Client: The target is the two-component system CheB/CheR fusion protein from Duganella.

Target sequence: MASAKQVLVVDDNVDVVESLSALLQCHGYETAAAHNGYEACDWVKDAMPKAIIMDLGMPWMDGFGAVRAIRRMPGAQSLPIIALTGSADRDSVKKAVAAGFTQHFSKPLNFDHLNSYLASLS

Starting binder: SERRRELRRLFEKILEIFRRQYKDIRPEEYARLDRDFEELLEREGDTSDLFEALVDFLRRVRERLERQ

Co-folded model of the target and the binder:
């Protein structure tokens, strides 16, 4: 399995991707970047990451579409896929779970909570 | 001090990002980055909003470097 330690960060905002990647790297993770759902799907076809962190606010092929597509890929059924949301309301959480996300964190992001979750993954 | 070491590592990662993306960053811009990052840490270093502040910081720096 190539890149088993890599965390794939998916967001159309380059400053979000680079900020989160820098924080993750400071905590010992290797990271990869994708800037939309199609790039995320292409990346997973080439390598299986340790986890995916995906912003749901992307305007085109949203994170829900990408998660559904990734969940259909061989080996991706148990892949941790984490949603970053602009809202913590119950409807947003229900949609994320139904789409196949394994965890969600609302913005503003508490990085320590995200890192603790990532550390809990084997 | 543990927090300061963590934040210093974060700053070094940020510098690596910009060195890879911008070939000719002037010495005075590095000094400005250092000052601006220290100001960010004084305002936001212990808050749950550090990630959001970092995003805004990178955006502002990128806009500035793109104008050069």
């Amino acid at each position: 399995m190539a890149s088993a330690k890599q965390v794939l960060v998916v967001d159309d905002n380059v400053d979000v991707v680079e900020s989160l990647s820098a924080l993750l790297q400071c905590h010992g993770y290797e990271t990869a970047a994708a800037h939309n759902g199609y790039e995320a799907c292409d990346w997973v076809k080439d390598a299986m990451p340790k986890a995916i962190i995906m912003d749901l606010g992307m305007p085109w092929m949203d994170g829900f579409g990408a998660v559904r597509a990734i969940r259909r890929m061989p080996g991706a059924q148990s892949l941790p896929i984490i949603a970053l949301t602009g809202s913590a309301d119950r409807d947003s959480v229900k949609k994320a779970v139904a789409a196949g996300f394994t965890q969600h964190f609302s913005k503003p992001l508490n990085f320590d909570h995200l890192n603790s979750y990532l550390a809990s993954l084997s | 001090s543990e927090r300061r070491r963590e934040l210093r590592r974060l700053f070094e990662k940020i510098l690596e990002i910009f060195r890879r993306q911008y070939k000719d960053i002037r010495p005075e811009e590095y000094a400005r980055l250092d000052r601006d990052f220290e100001e960010l840490l004084e305002r936001e270093g212990d808050t749950s909003d550090l990630f959001e502040a970092l995003v805004d910081f990178l955006r502002r720096v990128r806009e500035r470097l793109e104008r050069q």

Consultant: Every structure and binding change discussed here is a computed prediction, with no measurement behind it.

Client: I need a short answer: what is the expected effect of the binder swaps K13->R and L58->I?

Consultant: They are expected to diminish binding sharply. In the starting binder, K13 on helix 1 rests against the target's A22 and Q25, while L58 on helix 3 meets its D15, E18 and S19. Both swaps look conservative, keeping a positive charge and a nonpolar side chain respectively, yet the variant has no reliable placement on the target, so there are no new contacts to explain the loss. The starting binder remains the parent sequence.

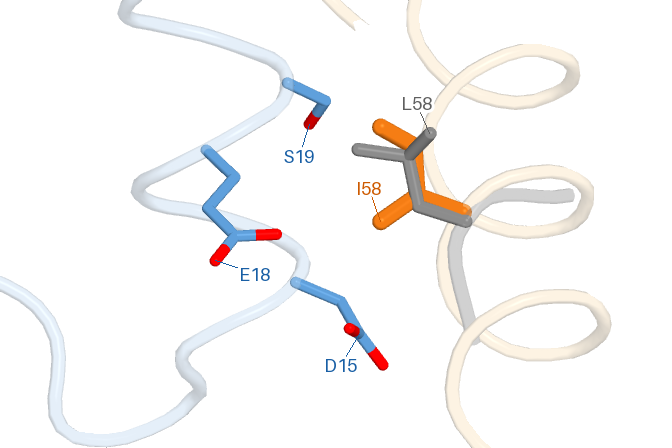
Binder swap L58->I beside target D15, E18 and S19, with the old side chain gray, the new one orange and target residues blue. These views use one predicted model apiece and draw its polar contacts as dashes; the discussion ignores those that don't recur across predictions.

Client: Assess whether D49->T, R59->D and R62->Y damage binding.

Consultant: They do; predicted binding suffers badly, and the binder's position becomes uncertain. On helix 3, D49 only grazes target P108, but R59 lies against target D15, and R62 touches target V14 while forming salt bridges with D15 and E18. Removing both arginines and adding an acid probably suits this acidic patch poorly, though no single swap can be blamed.

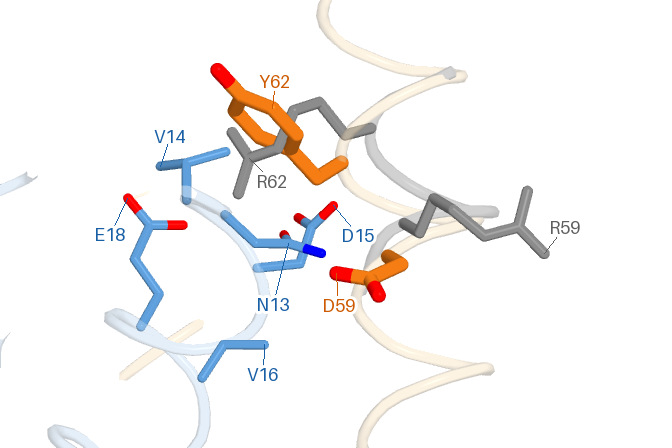
R62->Y and R59->D, overlaid on the parent's pose, near target V14, D15 and E18.

Client: Is the variant with D49->G, F51->L and R62->P worth pursuing?

Consultant: No, it is predicted to bind far worse, with no dependable bound arrangement. The binder's F51 normally spreads across target S19, L20, L23 and L109, a largely nonpolar surface that leucine may fill less well. The salt bridges of binder R62 are also given up, and both glycine and proline could destabilize helix 3.

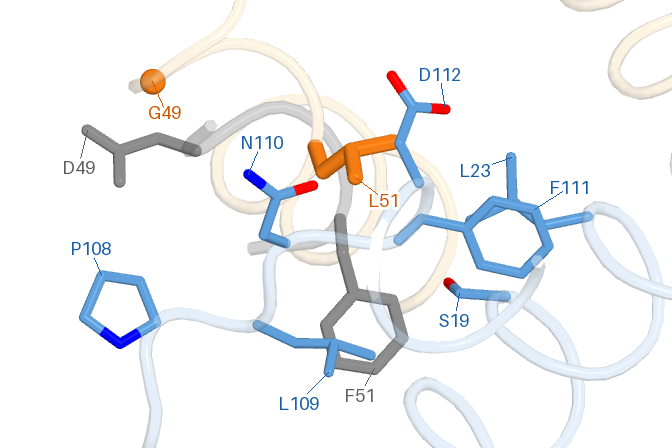
F51->L and D49->G, overlaid on the parent's pose, near target S19, L23, P108 and L109.

Client: Briefly, what should L10->P with L54->M do to binding?

Consultant: Binding is expected to diminish. Binder L10 touches target A22, L23 and C26, and proline keeps only L23 and C26. Binder M54 retains leucine's contacts with target S19 and L23. Elsewhere, the hydrogen bond from binder E6 to target H27 disappears, as does the contact of binder L58 with target E18. Proline distorting helix 1 is a plausible cause, but methionine may contribute.

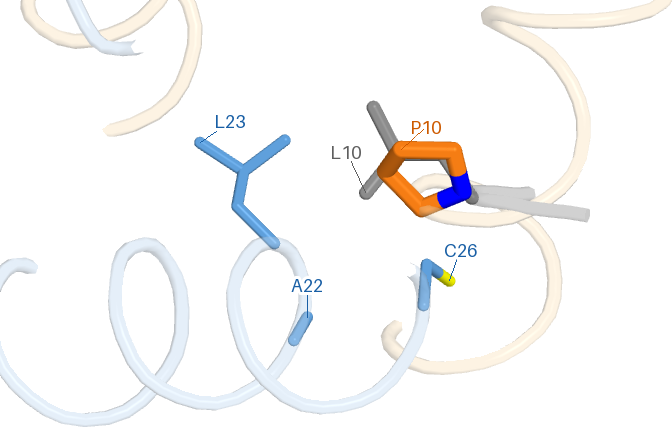
L10->P beside target A22, L23 and C26.

Client: Do K13->I, Q21->N and R26->S damage binding?

Consultant: They don't; predicted binding improves. Binder I13 keeps lysine's contacts with target A22 and Q25 and adds C26, suggesting that a nonpolar side chain suits this stretch. Binder N21 preserves the hydrogen bond to target E18, and the binder's loop position 26 has no lasting contact before or after.

The gain comes although binder E6 loses its hydrogen bond to target H27, binder L58 its contact with target D15, and binder R62 its salt bridge to target E18. The credit belongs to the swaps as a set, and this variant becomes the parent sequence.

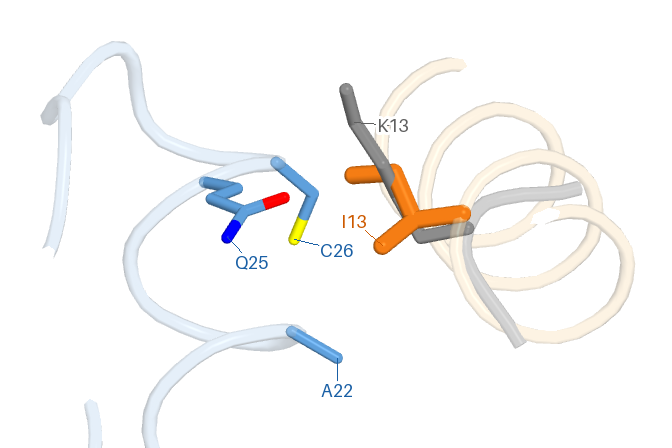
K13->I beside target A22, Q25 and C26.

Client: Is the R9->E and I17->V variant worth pursuing?

Consultant: No, modelled binding is much worse, and no clear docking position emerges. In this parent, binder R9 hydrogen-bonds to the backbone of target Q25 and leans on C26, while binder I17 meets target E18. Glutamate cannot donate that hydrogen bond, and valine has less reach than isoleucine. Either could matter.

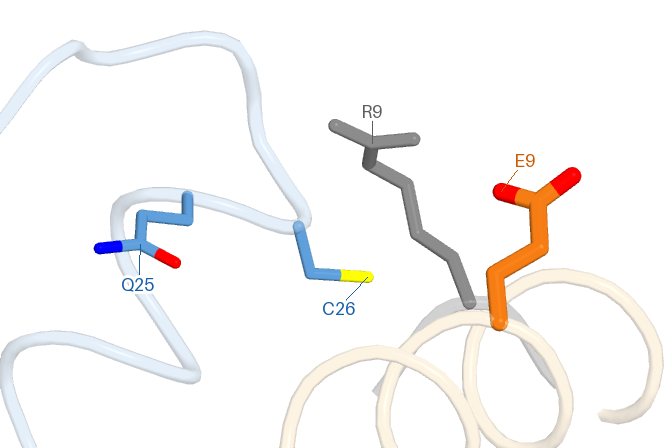
R9->E beside target Q25 and C26.

Client: What is the expected effect of pairing E6->I with R9->E?

Consultant: A large drop in binding is expected. Binder I6 settles against target C26 and H27, which glutamate only brushed. However, binder E9 loses the hydrogen bond to the target's Q25 backbone and scarcely reaches C26, and binder R62 leaves target V14. Since this variant and the previous one share R9->E, the arginine appears important in this parent.

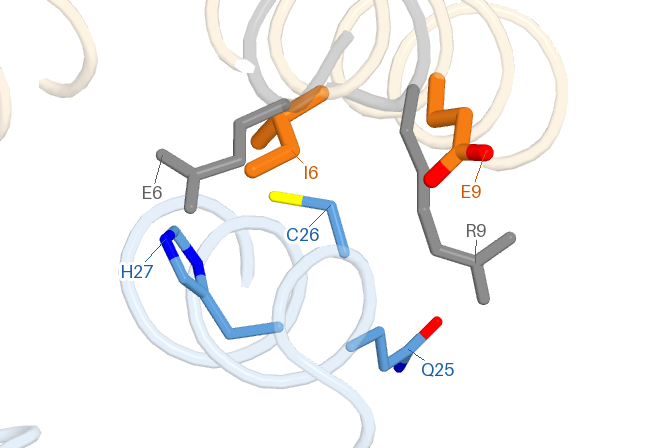
E6->I and R9->E beside target Q25, C26 and H27.

Client: Assess whether E6->I with L58->V damages binding.

Consultant: It doesn't; computed binding improves. Binder I6 again turns a glancing touch into real contact with target C26 and H27, plausibly extending the nonpolar face of helix 1. Binder V58 sits against target D15, whereas leucine met E18 and S19. Binder I14 gains contact with target A22, although binder V55 loses its backbone hydrogen bond to target S19. Neither swap is seen alone, and both pass into the new parent sequence.

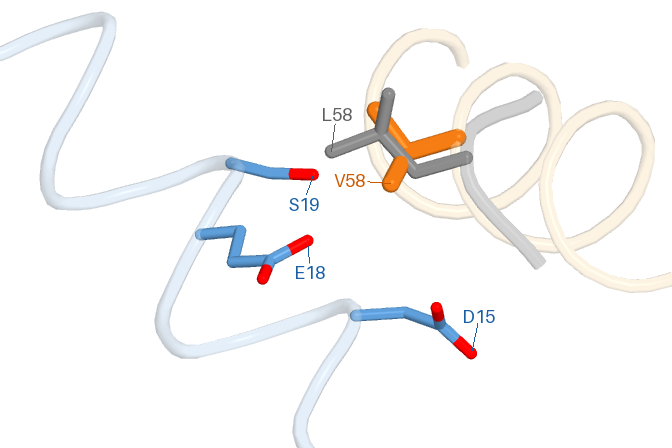
L58->V beside target D15, E18 and S19.

Client: Is a variant carrying R9->E, I17->V and Y30->L worth pursuing?

Consultant: Not for binding; the prediction is about unchanged, so the parent sequence stays. Binder E9 still touches target C26, binder V17 still touches target E18, and position 30 on binder helix 2 makes no stable contact either way. The salt bridge from binder R3 to target D112 is lost, along with the hydrogen bond from binder N21 to target E18.

R9->E and I17->V were very costly earlier. In the present parent, R9 already lacks its hydrogen bond to target Q25, so there may be less to lose, though Y30->L could also be compensating.

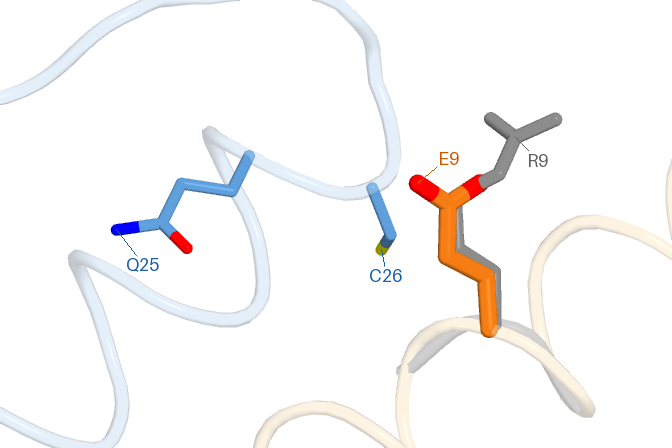
R9->E beside target Q25 and C26.

Client: In short, how should E52->D, L54->F and R59->E affect binding?

Consultant: They are expected to weaken it greatly, leaving no trustworthy model of the complex. In the parent, binder E52 meets target P108, binder L54 fits against target S19 and L23, and binder R59 lies on target D15. Aspartate may be too short, phenylalanine too bulky, and glutamate repelled by that acidic partner, but these effects cannot be separated.

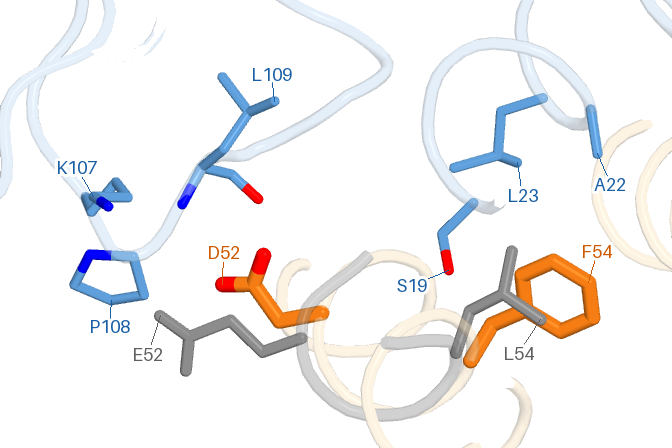
E52->D and L54->F, overlaid on the parent's pose, near target S19, L23 and P108.

Client: Do L10->F, L50->K and R59->D harm binding?

Consultant: They do; predicted binding suffers severely, and the binder cannot be placed with confidence. Phenylalanine may crowd the space binder L10 occupies against target A22, L23 and C26. Binder L50 only skims target L23, but lysine would bring a charge near that nonpolar residue. R59->D again puts an acid by target D15.

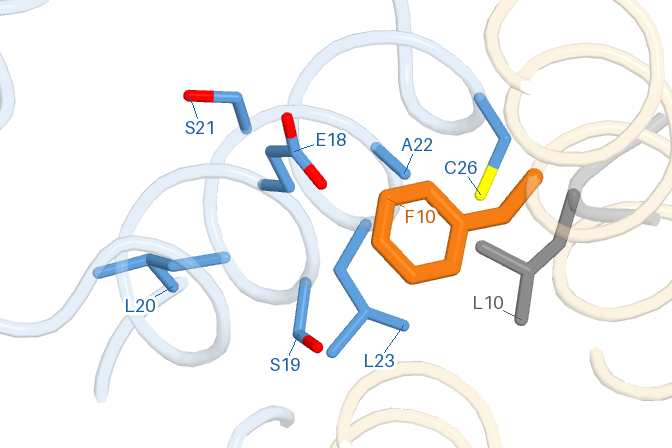
L10->F, overlaid on the parent's pose, near target A22, L23 and C26.

Client: Is there reason to pursue I6->K, N21->D and A31->E?

Consultant: No, that variant is predicted to bind worse. Binder K6 hardly reaches target C26 and H27, where isoleucine made contact. Binder D21 trades a hydrogen bond to target E18 for a negative charge close beside it, which probably repels. Binder position 31 has no persistent contact in either form. The links from binder R3 to target D112 and from binder I14 to target A22 also vanish.

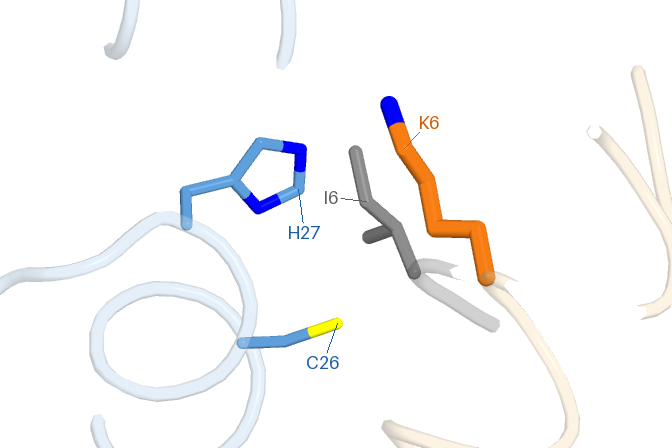
I6->K beside target C26 and H27.

Client: What is the likely effect of R9->I, L54->H and V55->Q?

Consultant: Binding is expected to fall steeply, with no well-defined binding position. In the parent, binder R9 touches target C26, binder L54 covers target S19 and L23, and binder V55 covers target D15 and V16. Histidine and glutamine may put polar groups where they must shed water without finding hydrogen-bond partners, though the swap at position 9 could share the blame.

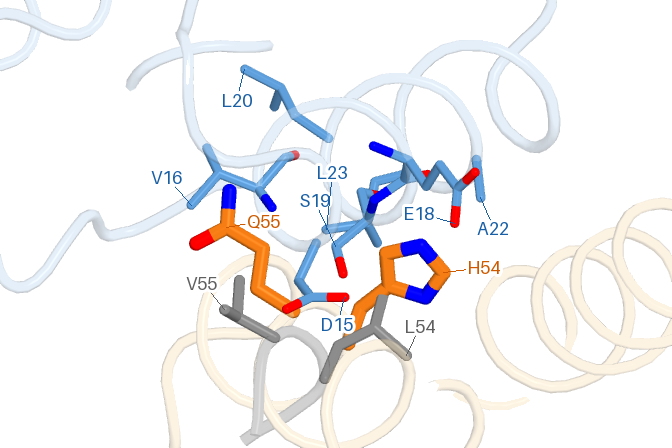
V55->Q and L54->H, overlaid on the parent's pose, near target D15, V16, S19 and L23.

Client: Assess whether L10->V, N21->E and F51->R damage binding.

Consultant: They do; modelled binding suffers heavily, and the bound arrangement is unresolved. Arginine would place a charge where binder F51 meets the target's L20, L23 and L109. Valine may fall short of target A22, L23 and C26, and binder E21 would face another acid in target E18. Each is a plausible liability.

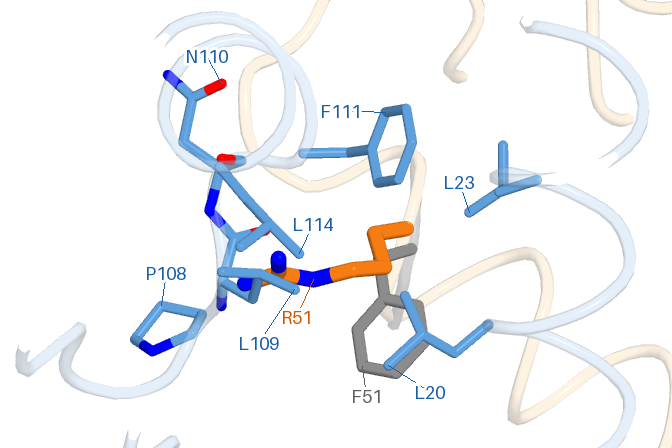
F51->R, overlaid on the parent's pose, near target L20, L23 and L109.

Client: Is I13->E with F51->R worth pursuing?

Consultant: No, it is predicted to bind far worse, again without a credible fit. Binder I13 normally lies on target A22, Q25 and C26, and binder F51 on the target's leucine cluster. Both swaps replace a nonpolar contact with a charge, which is probably costly to bury. F51->R is suspect again, although it is not isolated.

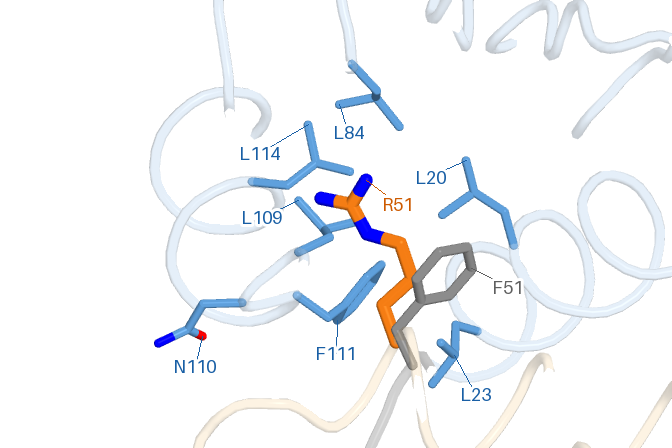
F51->R, overlaid on the parent's pose, near target L20, L23, L84 and L109.

Client: For my report, what is the expected effect of R3->E and R9->E?

Consultant: They are expected to diminish binding. Binder R3 forms a salt bridge with target D112, whereas E3 finds no lasting partner. Binder E9 keeps contact with target C26, but binder I6 loses target H27 and binder I14 loses target A22. Because this parent tolerated R9->E in other company, the charge reversal at position 3 is the likelier cause.

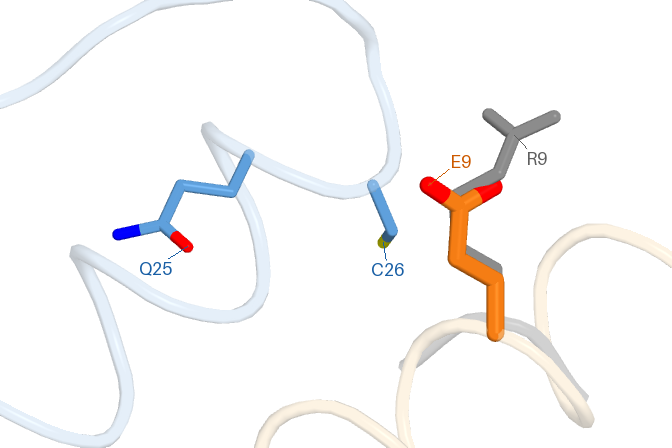
R9->E beside target Q25 and C26.

Client: Which design comes out best overall?

Consultant: The current parent sequence, carrying E6->I, K13->I, Q21->N, R26->S and L58->V. It is predicted to bind far better than the starting binder, and its interface is modelled with confidence.

Final binder: SERRRILRRLFEIILEIFRRNYKDISPEEYARLDRDFEELLEREGDTSDLFEALVDFVRRVRERLERQ

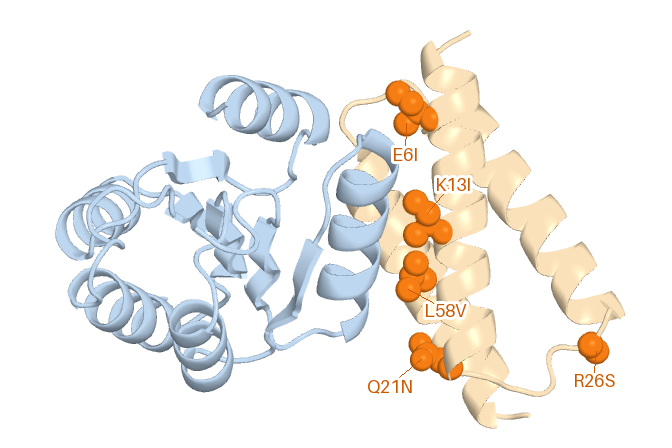
The whole final complex, with the target pale blue, the binder pale orange and side chains that differ from the start as orange spheres.

Client: What does this target want from a binder?

Consultant: The predictions favor a nonpolar face built from two helices. On binder helix 1, I6, L10, I13 and I14 together cover target A22, L23, Q25, C26 and H27, with I17 against target E18. On binder helix 3, aromatic F51 meets target L20, L23 and L109, while aliphatic L54, V55 and V58 line target D15, V16, S19 and L23.

Around that face, they favor partners for the target's acids: binder R3 for target D112, binder R59 and R62 for target D15, and a neutral amide at binder position 21 for target E18. Arginine is the safer choice at binder position 9, though its value seems to depend on the surrounding sequence.

They disfavor acids at binder positions 3, 21 and 59, charged or polar replacements within the nonpolar face, larger rings at 10 and 54, and proline in either contact helix. All these cautions are inferred from swaps made in combination.